A minibinder against L-seryl-tRNA(Sec) selenium transferase

A positively charged arginine, ringed by binder side chains, marks this helical site on L-seryl-tRNA(Sec) selenium transferase from Enterobacteriaceae. None of the binders was made or assayed, and all structures and binding effects are predictions.

Target sequence: MLTRSAEVIQIQAQRLQALLAAHYGAEFAVQVMPCLSQIGSGSLPVDRLPSAALTFTPHDGRGSHLESLAARWRELPVPVIGRIYDGRLWLDLRCLEDEQRFLEMLLK

Starting binder, 81 residues: DLIKIYKIIKQMQKAAEEGKSKEEIQKIAKELPKYASKAMLKQINKSFIELAKKLKNYSGHYLPVNNDDGPFFVVIFYKSQ

The predicted pose of the binder on its target:
Amino acid sequence: MLTRSAEVIQIQAQRLQALLAAHYGAEFAVQVMPCLSQIGSGSLPVDRLPSAALTFTPHDGRGSHLESLAARWRELPVPVIGRIYDGRLWLDLRCLEDEQRFLEMLLK
Amino acid sequence: DLIKIYKIIKQMQKAAEEGKSKEEIQKIAKELPKYASKAMLKQINKSFIELAKKLKNYSGHYLPVNNDDGPFFVVIFYKSQ
């Protein structure tokens, strides 16, 4: 799980991107972008591992659309938590275990 | 139905990982036009083509799949080894 290469995660992300773009594409550009996963905690520097994320960028550039999407996802039966920065909502897929359940939640 | 399309894509990728022939994978891929629009199939292929150019530990294969509006291609990834 945590040892997956960035290339495996990129393939996983690309598989999901096409379907999420079909569902969210009216309001958001859905992209696969490289990212760094932060691993570990404590008093020592943490490792960052190459990973891939799904990003959601509002076509009209309005940050309120990002906040609304994030809030809606936090209220799902299985909450989906992303990070908002650089004008995008980012979902790092490194620890995604149940792809179908994830997709079912986001396609509702 | 997007979930049906997802399941077909997963079946294709699993078959590729298991070493199934291109003909066996193409048989699965022929189910995609029943559920996916032409635009969606083109978007899926475009996305995977761009990824295939960047991978160094995976090979990509183009599998032609015919539909009512002409052929389309599906990119399937295999780990290089």
């Amino acid at each position: 799980m945590l040892t997956r290469s960035a290339e495996v995660i990129q393939i996983q992300a690309q598989r999901l991107q096409a379907l999420l773009a079909a569902h969210y594409g009216a309001e958001f550009a859905v992209q696969v972008m490289p990212c760094l996963s932060q691993i570990g905690s404590g008093s020592l520097p943490v490792d960052r591992l190459p990973s891939a994320a799904l990003t959601f960028t509002p076509h009209d550039g309005r940050g309120s659309h990002l906040e609304s999407l994030a809030a809606r996802w936090r209220e799902l039966p299985v909450p989906v938590i992303g990070r908002i920065y650089d004008g995008r909502l980012w979902l790092d897929l490194r620890c995604l275990e149940d792809e179908q359940r994830f997709l079912e939640m986001l396609l509702k | 139905d997007l979930i049906k399309i997802y399941k077909i894509i997963k079946q294709m990728q699993k078959a590729a990982e298991e070493g199934k022939s291109k003909e066996e994978i193409q048989k699965i891929a022929k189910e995609l036009p029943k559920y996916a629009s032409k635009a969606m199939l083109k978007q899926i292929n475009k996305s995977f083509i761009e990824l295939a150019k960047k991978l160094k530990n995976y090979s990509g294969h183009y599998l032609p799949v015919n539909n009512d509006d002409g052929p389309f291609f599906v990119v399937i990834f295999y780990k290089s080894q």

The binder's first helix lies against target Arg15, Leu19 and the stretch from Glu99 to Leu107. Its third helix and the following loop and strand cover target residues from Glu7 to Ala18. Each design is compared with the parent sequence, the best found up to that point. Replacements always refer to the binder.

Design 1. Lys7Asp/Gln43Tyr is predicted to weaken binding. Lys7, in the first helix, only grazes target Gln100, and Gln43, in the third, grazes target Ala21. The variant cannot be placed reliably, which such marginal contacts do not explain.

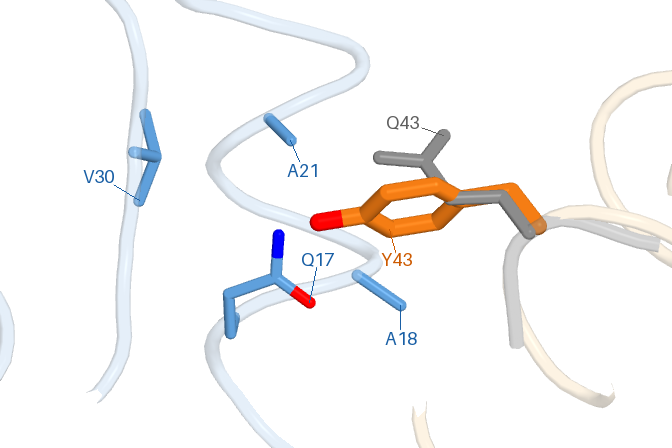
Gln43Tyr, overlaid on the parent pose near target Gln17, Ala18 and Ala21, with the old side chain gray, the new one orange and target residues blue. Each close-up shows one of several predicted models, with close polar atoms joined by dashes; a bond that most other predictions lack is treated as absent in the text.

Design 2. Tyr6Trp/Gln43Arg ranks worse. Tyr6, in the first helix, rests against target Arg15, Leu19, Glu99, Gln100 and Leu103 and hydrogen-bonds to Glu99. With a larger ring here and a positive charge at the peripheral position 43, the pose becomes uncertain. Either change could be responsible.

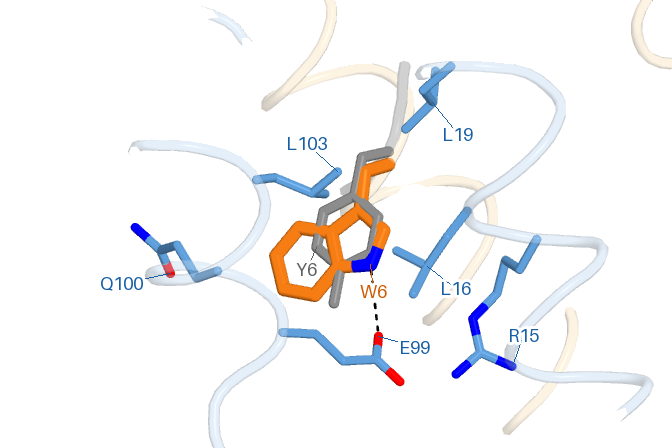
Tyr6Trp among target Arg15, Leu19, Glu99, Gln100 and Leu103.

Design 3. Gln13Arg is less likely to bind, by the model. Gln13, in the first helix, forms a hydrogen bond with target Arg15, and no dependable pose survives its replacement. Arginine cannot accept that bond and probably repels the target's positive charge.

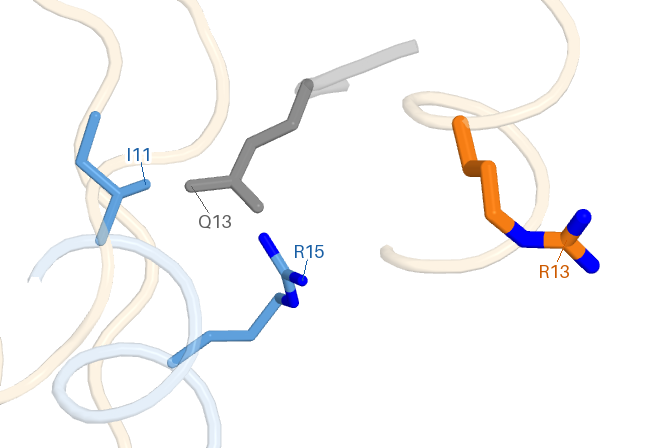
Gln13Arg, overlaid on the parent pose beside target Ile11 and Arg15.

Design 4. With Ile9Val, predicted binding is weaker. Ile9, in the first helix, lies against target Arg15. Valine is one carbon shorter and may cover the arginine less well, which could explain why the model cannot settle on a pose.

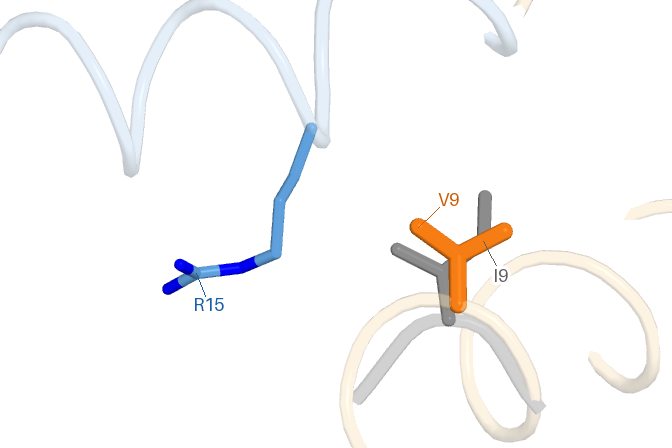
Ile9Val next to target Arg15.

Design 5. Phe48Tyr/Tyr58His ranks about the same and is not retained. Phe48, in the third helix, contacts target Gln14 and Arg15, whereas tyrosine keeps only Arg15. Tyr58, in the first strand, covers target Glu7 and Ile11, but the smaller histidine makes no lasting contact. Binder Tyr6 also loses touch with Arg15, and hydrogen bonds from binder Ser47 to Gln14 and binder Asn57 to Glu7 disappear. These contacts seem dispensable in this setting.

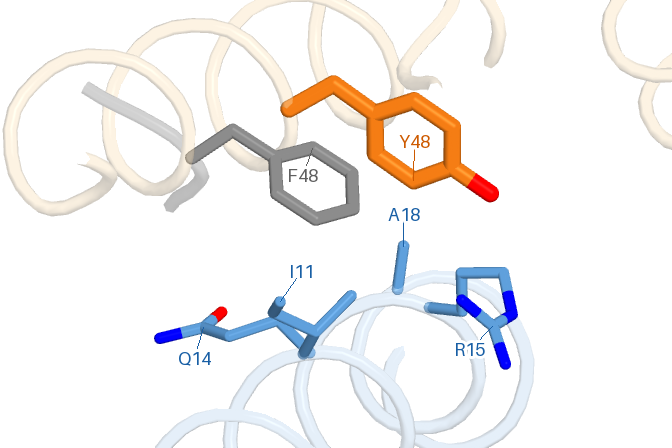
Phe48Tyr near target Ile11, Gln14, Arg15 and Ala18.

Design 6. Lys10Glu/Leu51Ile ranks worse, with no reliable placement. Lys10, in the first helix, lies against the like-charged target Arg15, while Leu51, in the third, contacts target Gln10, Ile11 and Gln14. Glutamate might be expected to suit the arginine, but isoleucine's different branching may disturb the fit at 51. The two effects cannot be separated.

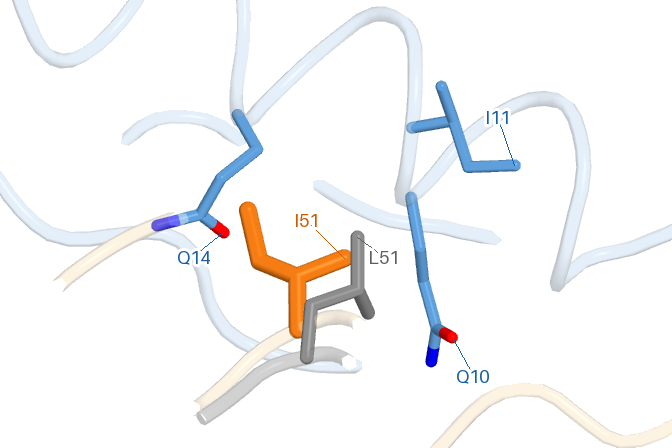
Leu51Ile, overlaid on the parent pose by target Gln10, Ile11 and Gln14.

Design 7. Predicted binding is weaker for Ile5Glu/Met40Gln, and its orientation is unresolved. Ile5, in the first helix, meets target Leu19, and Met40, in the third, brushes target Ala18, Leu19 and Ala22. Both new side chains are polar, a plausible mismatch with this hydrophobic patch.

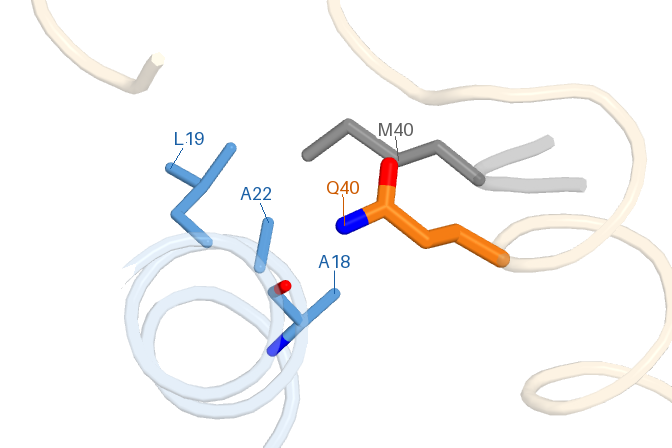
Met40Gln, overlaid on the parent pose near target Ala18, Leu19 and Ala22.

Design 8. Tyr6Gln is predicted to weaken binding. Glutamine could in principle still hydrogen-bond to target Glu99, but it lacks the broad ring that spans target Arg15, Leu19 and Leu103. The resulting uncertainty in the pose suggests that this aromatic surface matters.

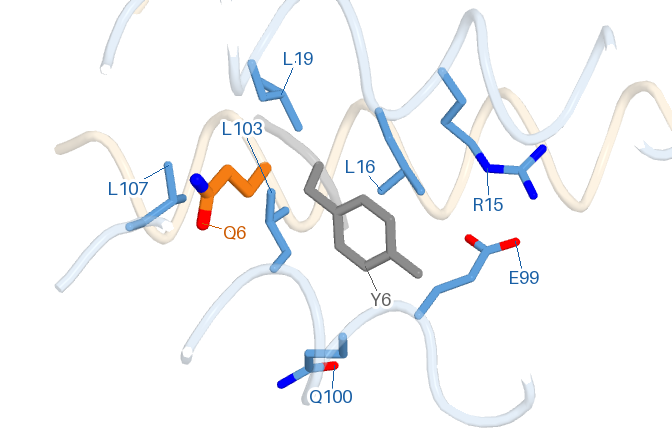
Tyr6Gln, overlaid on the parent pose among target Arg15, Leu19, Glu99 and Leu103.

Design 9. By the model, Gln43Phe is less likely to bind. An aromatic ring replaces a polar side chain that hardly reaches target Ala21, and no convincing complex emerges. All three variants altered at 43 fare worse, though the contacts do not show why.

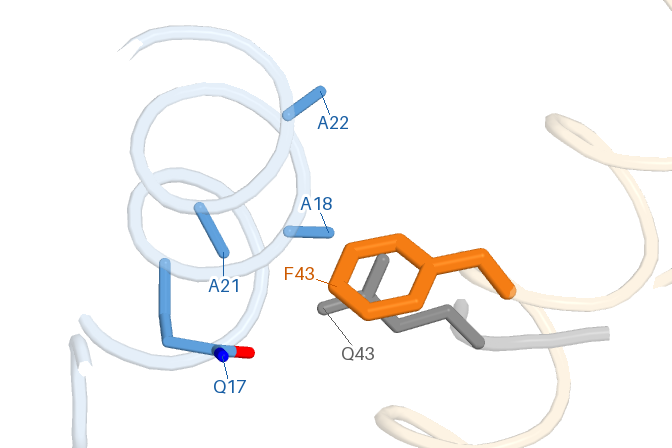
Gln43Phe near target Gln17, Ala18, Ala21 and Ala22.

Design 10. Lys7Glu/Phe77Ile ranks worse and has no well-defined pose. Lys7 only skims target Gln100, as Phe77, in the second strand, does target Ile11. Reversing the charge or removing the ring might affect the binder's own fold, but the contacts offer no clear cause.

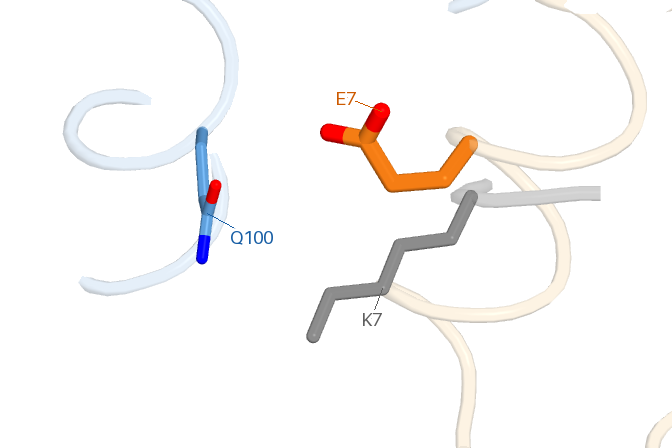
Lys7Glu beside target Gln100.

Design 11. For Lys56Ala/Phe77Ile, predicted binding is weaker and the placement doubtful. Lys56, in the loop, has a backbone hydrogen bond with target Glu7, which alanine could in principle preserve. Phe77Ile recurs from design 10 and is therefore suspect, although it is never tested alone.

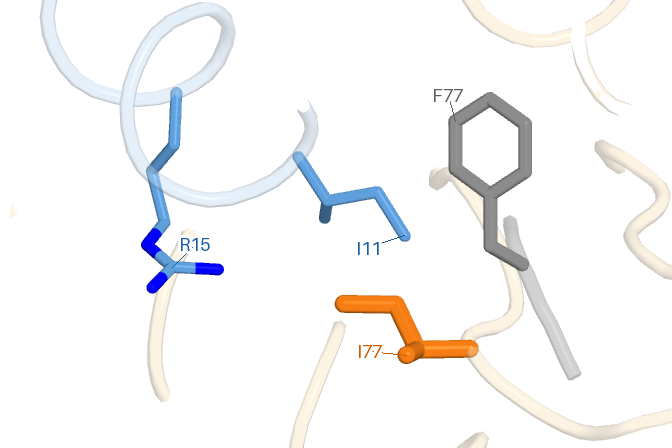
Phe77Ile near target Ile11 and Arg15.

Design 12. Ile5Asn/Gln13Met is less likely to bind, by the model, and finds no settled position. Asparagine offers target Leu19 a polar group instead of a hydrocarbon, while methionine lacks the amide that hydrogen-bonds to target Arg15. Either loss may contribute.

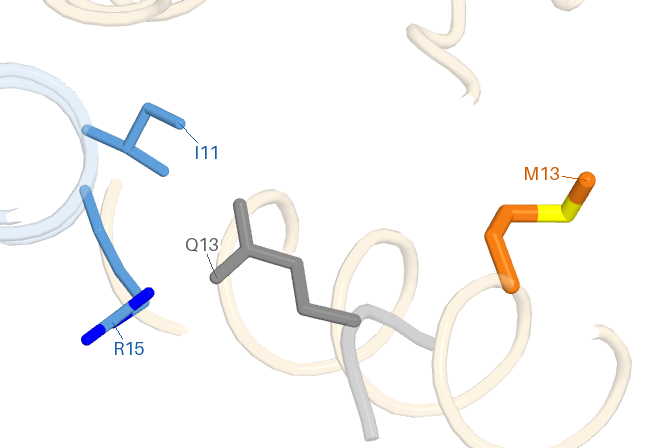
Gln13Met, overlaid on the parent pose beside target Ile11 and Arg15.

Design 13. Tyr6Trp/Phe48Asp ranks worse, without a trustworthy pose. Tryptophan keeps an aromatic ring at 6, but aspartate removes the one lying on target Gln14 and Arg15. A short acid may be a poor substitute even beside arginine, though its effect is not isolated.

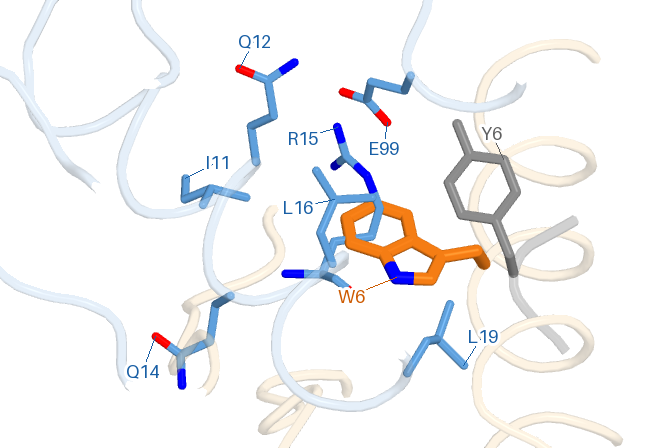
Tyr6Trp, overlaid on the parent pose near target Arg15, Leu19 and Glu99.

Design 14. Lys10Leu is predicted to strengthen binding greatly and becomes the parent sequence. Like lysine, leucine lies against target Arg15, but it carries no charge. The gain probably comes from relieving repulsion while keeping a hydrocarbon surface against the arginine. It occurs even though binder Ser47 loses its hydrogen bonds to target Gln14 and Gln17.

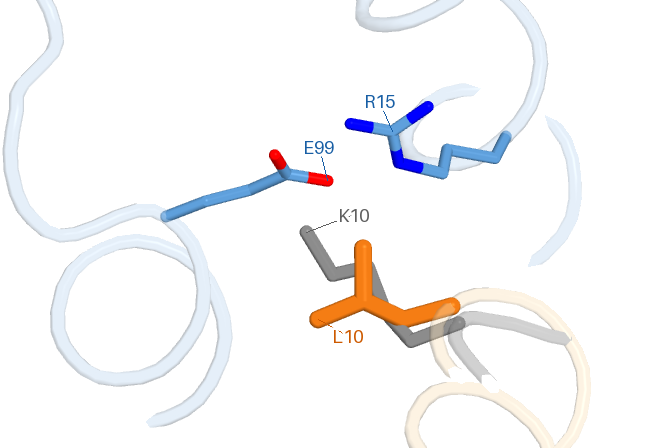
Lys10Leu near target Arg15 and Glu99.

Design 15. Tyr6Trp/Ile9Leu ranks far better, and both replacements join Leu10 in the parent sequence. Trp6 keeps the tyrosine's contacts with target Arg15, Leu19, Glu99, Gln100 and Leu103, including the hydrogen bond to Glu99, but drops one with target Leu16. Leu9, like isoleucine, rests on Arg15. With the partners so little changed, a closer fit or leucine's greater preference for helices may explain the gain. Neither replacement can be credited alone, and designs 2 and 13 show that Trp6 does not help in every combination.

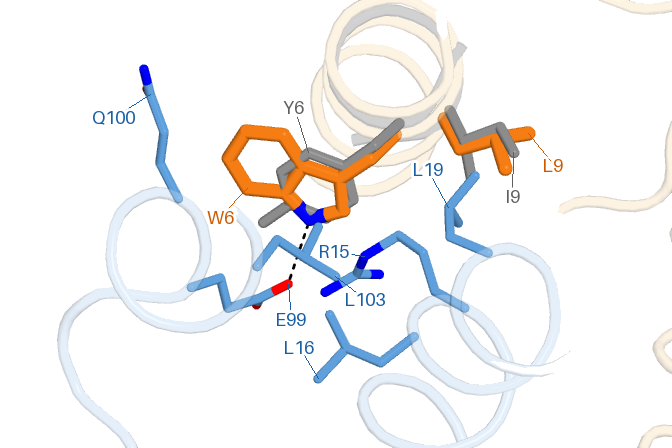
Tyr6Trp and Ile9Leu with target Arg15, Leu16, Leu19, Glu99, Gln100 and Leu103.

Design 16. Predicted binding is much weaker with Leu2Thr/Lys56Phe, which the model cannot position reliably. Leu2, at the start of the first helix, contacts target Leu19, Ala22 and Leu107, a hydrophobic patch that the smaller, polar threonine probably fills poorly. Phenylalanine may also disturb the loop whose backbone bonds to target Glu7.

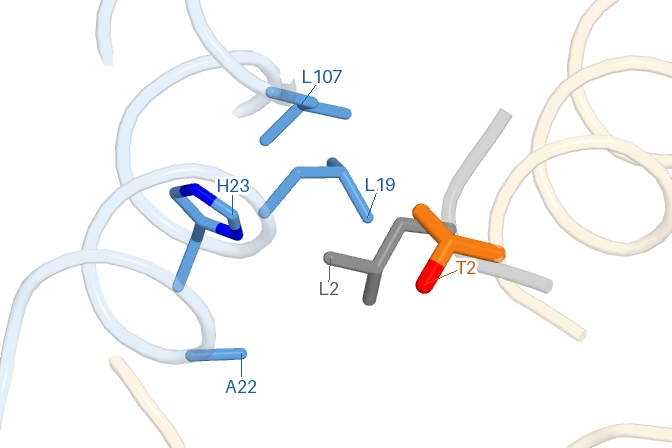
Leu2Thr, overlaid on the parent pose among target Leu19, Ala22, His23 and Leu107.

Design 17. Ile5Thr/Met40Leu ranks far worse. Thr5 still touches target Leu19, while Leu40 brushes target Ala18 and Ala22 but no longer reaches Leu19. Poorer hydrophobic cover of Leu19 is a possible cause. It would fit designs 7 and 12, although position 5 is never changed alone.

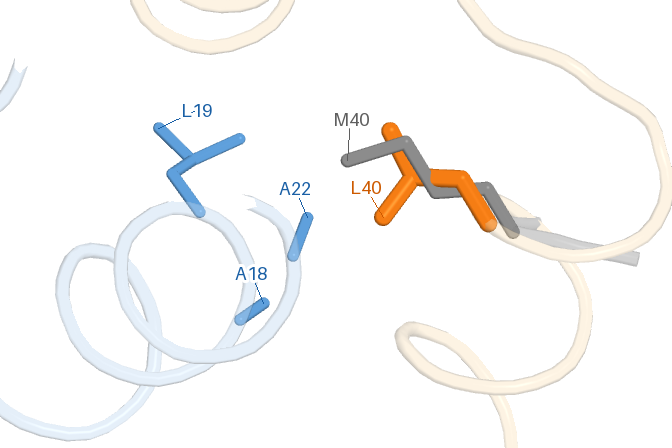
Met40Leu near target Ala18, Leu19 and Ala22.

The best binder overall is design 15, which carries Tyr6Trp/Ile9Leu/Lys10Leu. It ranks far better than the starting binder, and its interface is predicted with confidence.

Final sequence: DLIKIWKILLQMQKAAEEGKSKEEIQKIAKELPKYASKAMLKQINKSFIELAKKLKNYSGHYLPVNNDDGPFFVVIFYKSQ

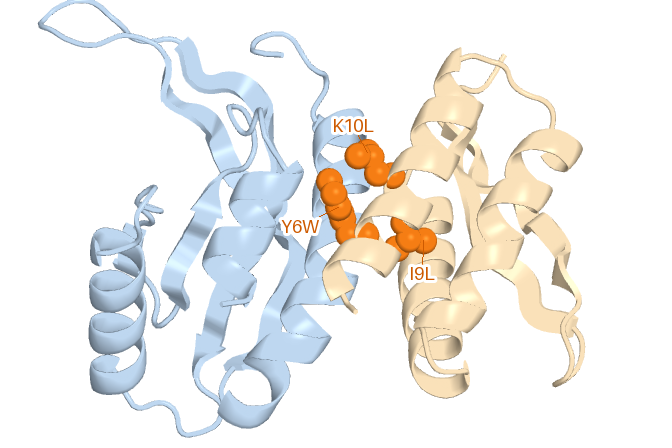
The final complex, with the target pale blue, the binder pale orange and the side chains that differ from the start as orange spheres.

The predictions favor surrounding target Arg15 with uncharged, largely hydrophobic side chains: leucines at binder positions 9 and 10 and aromatic rings at 6 and 48. The ring at 6 also reaches target Leu19 and Leu103 and donates a hydrogen bond to Glu99. Binder Leu2, Ile3 and Ile5 cover the hydrophobic patch formed by target Leu19, Leu103 and Leu107. Binder Gln13, Leu51, Leu55, Tyr58 and Phe77 gather around target Ile11 in the final model, while the loop at 56 and 57 makes backbone hydrogen bonds with target Glu7.

The predictions most clearly disfavor positive charge at 10 or 13, glutamine at 6, valine at 9 and phenylalanine at 43. Paired replacements also argue, less directly, against polar side chains at 2 and 5, acids at 7 and 48, and loss of the ring at 77.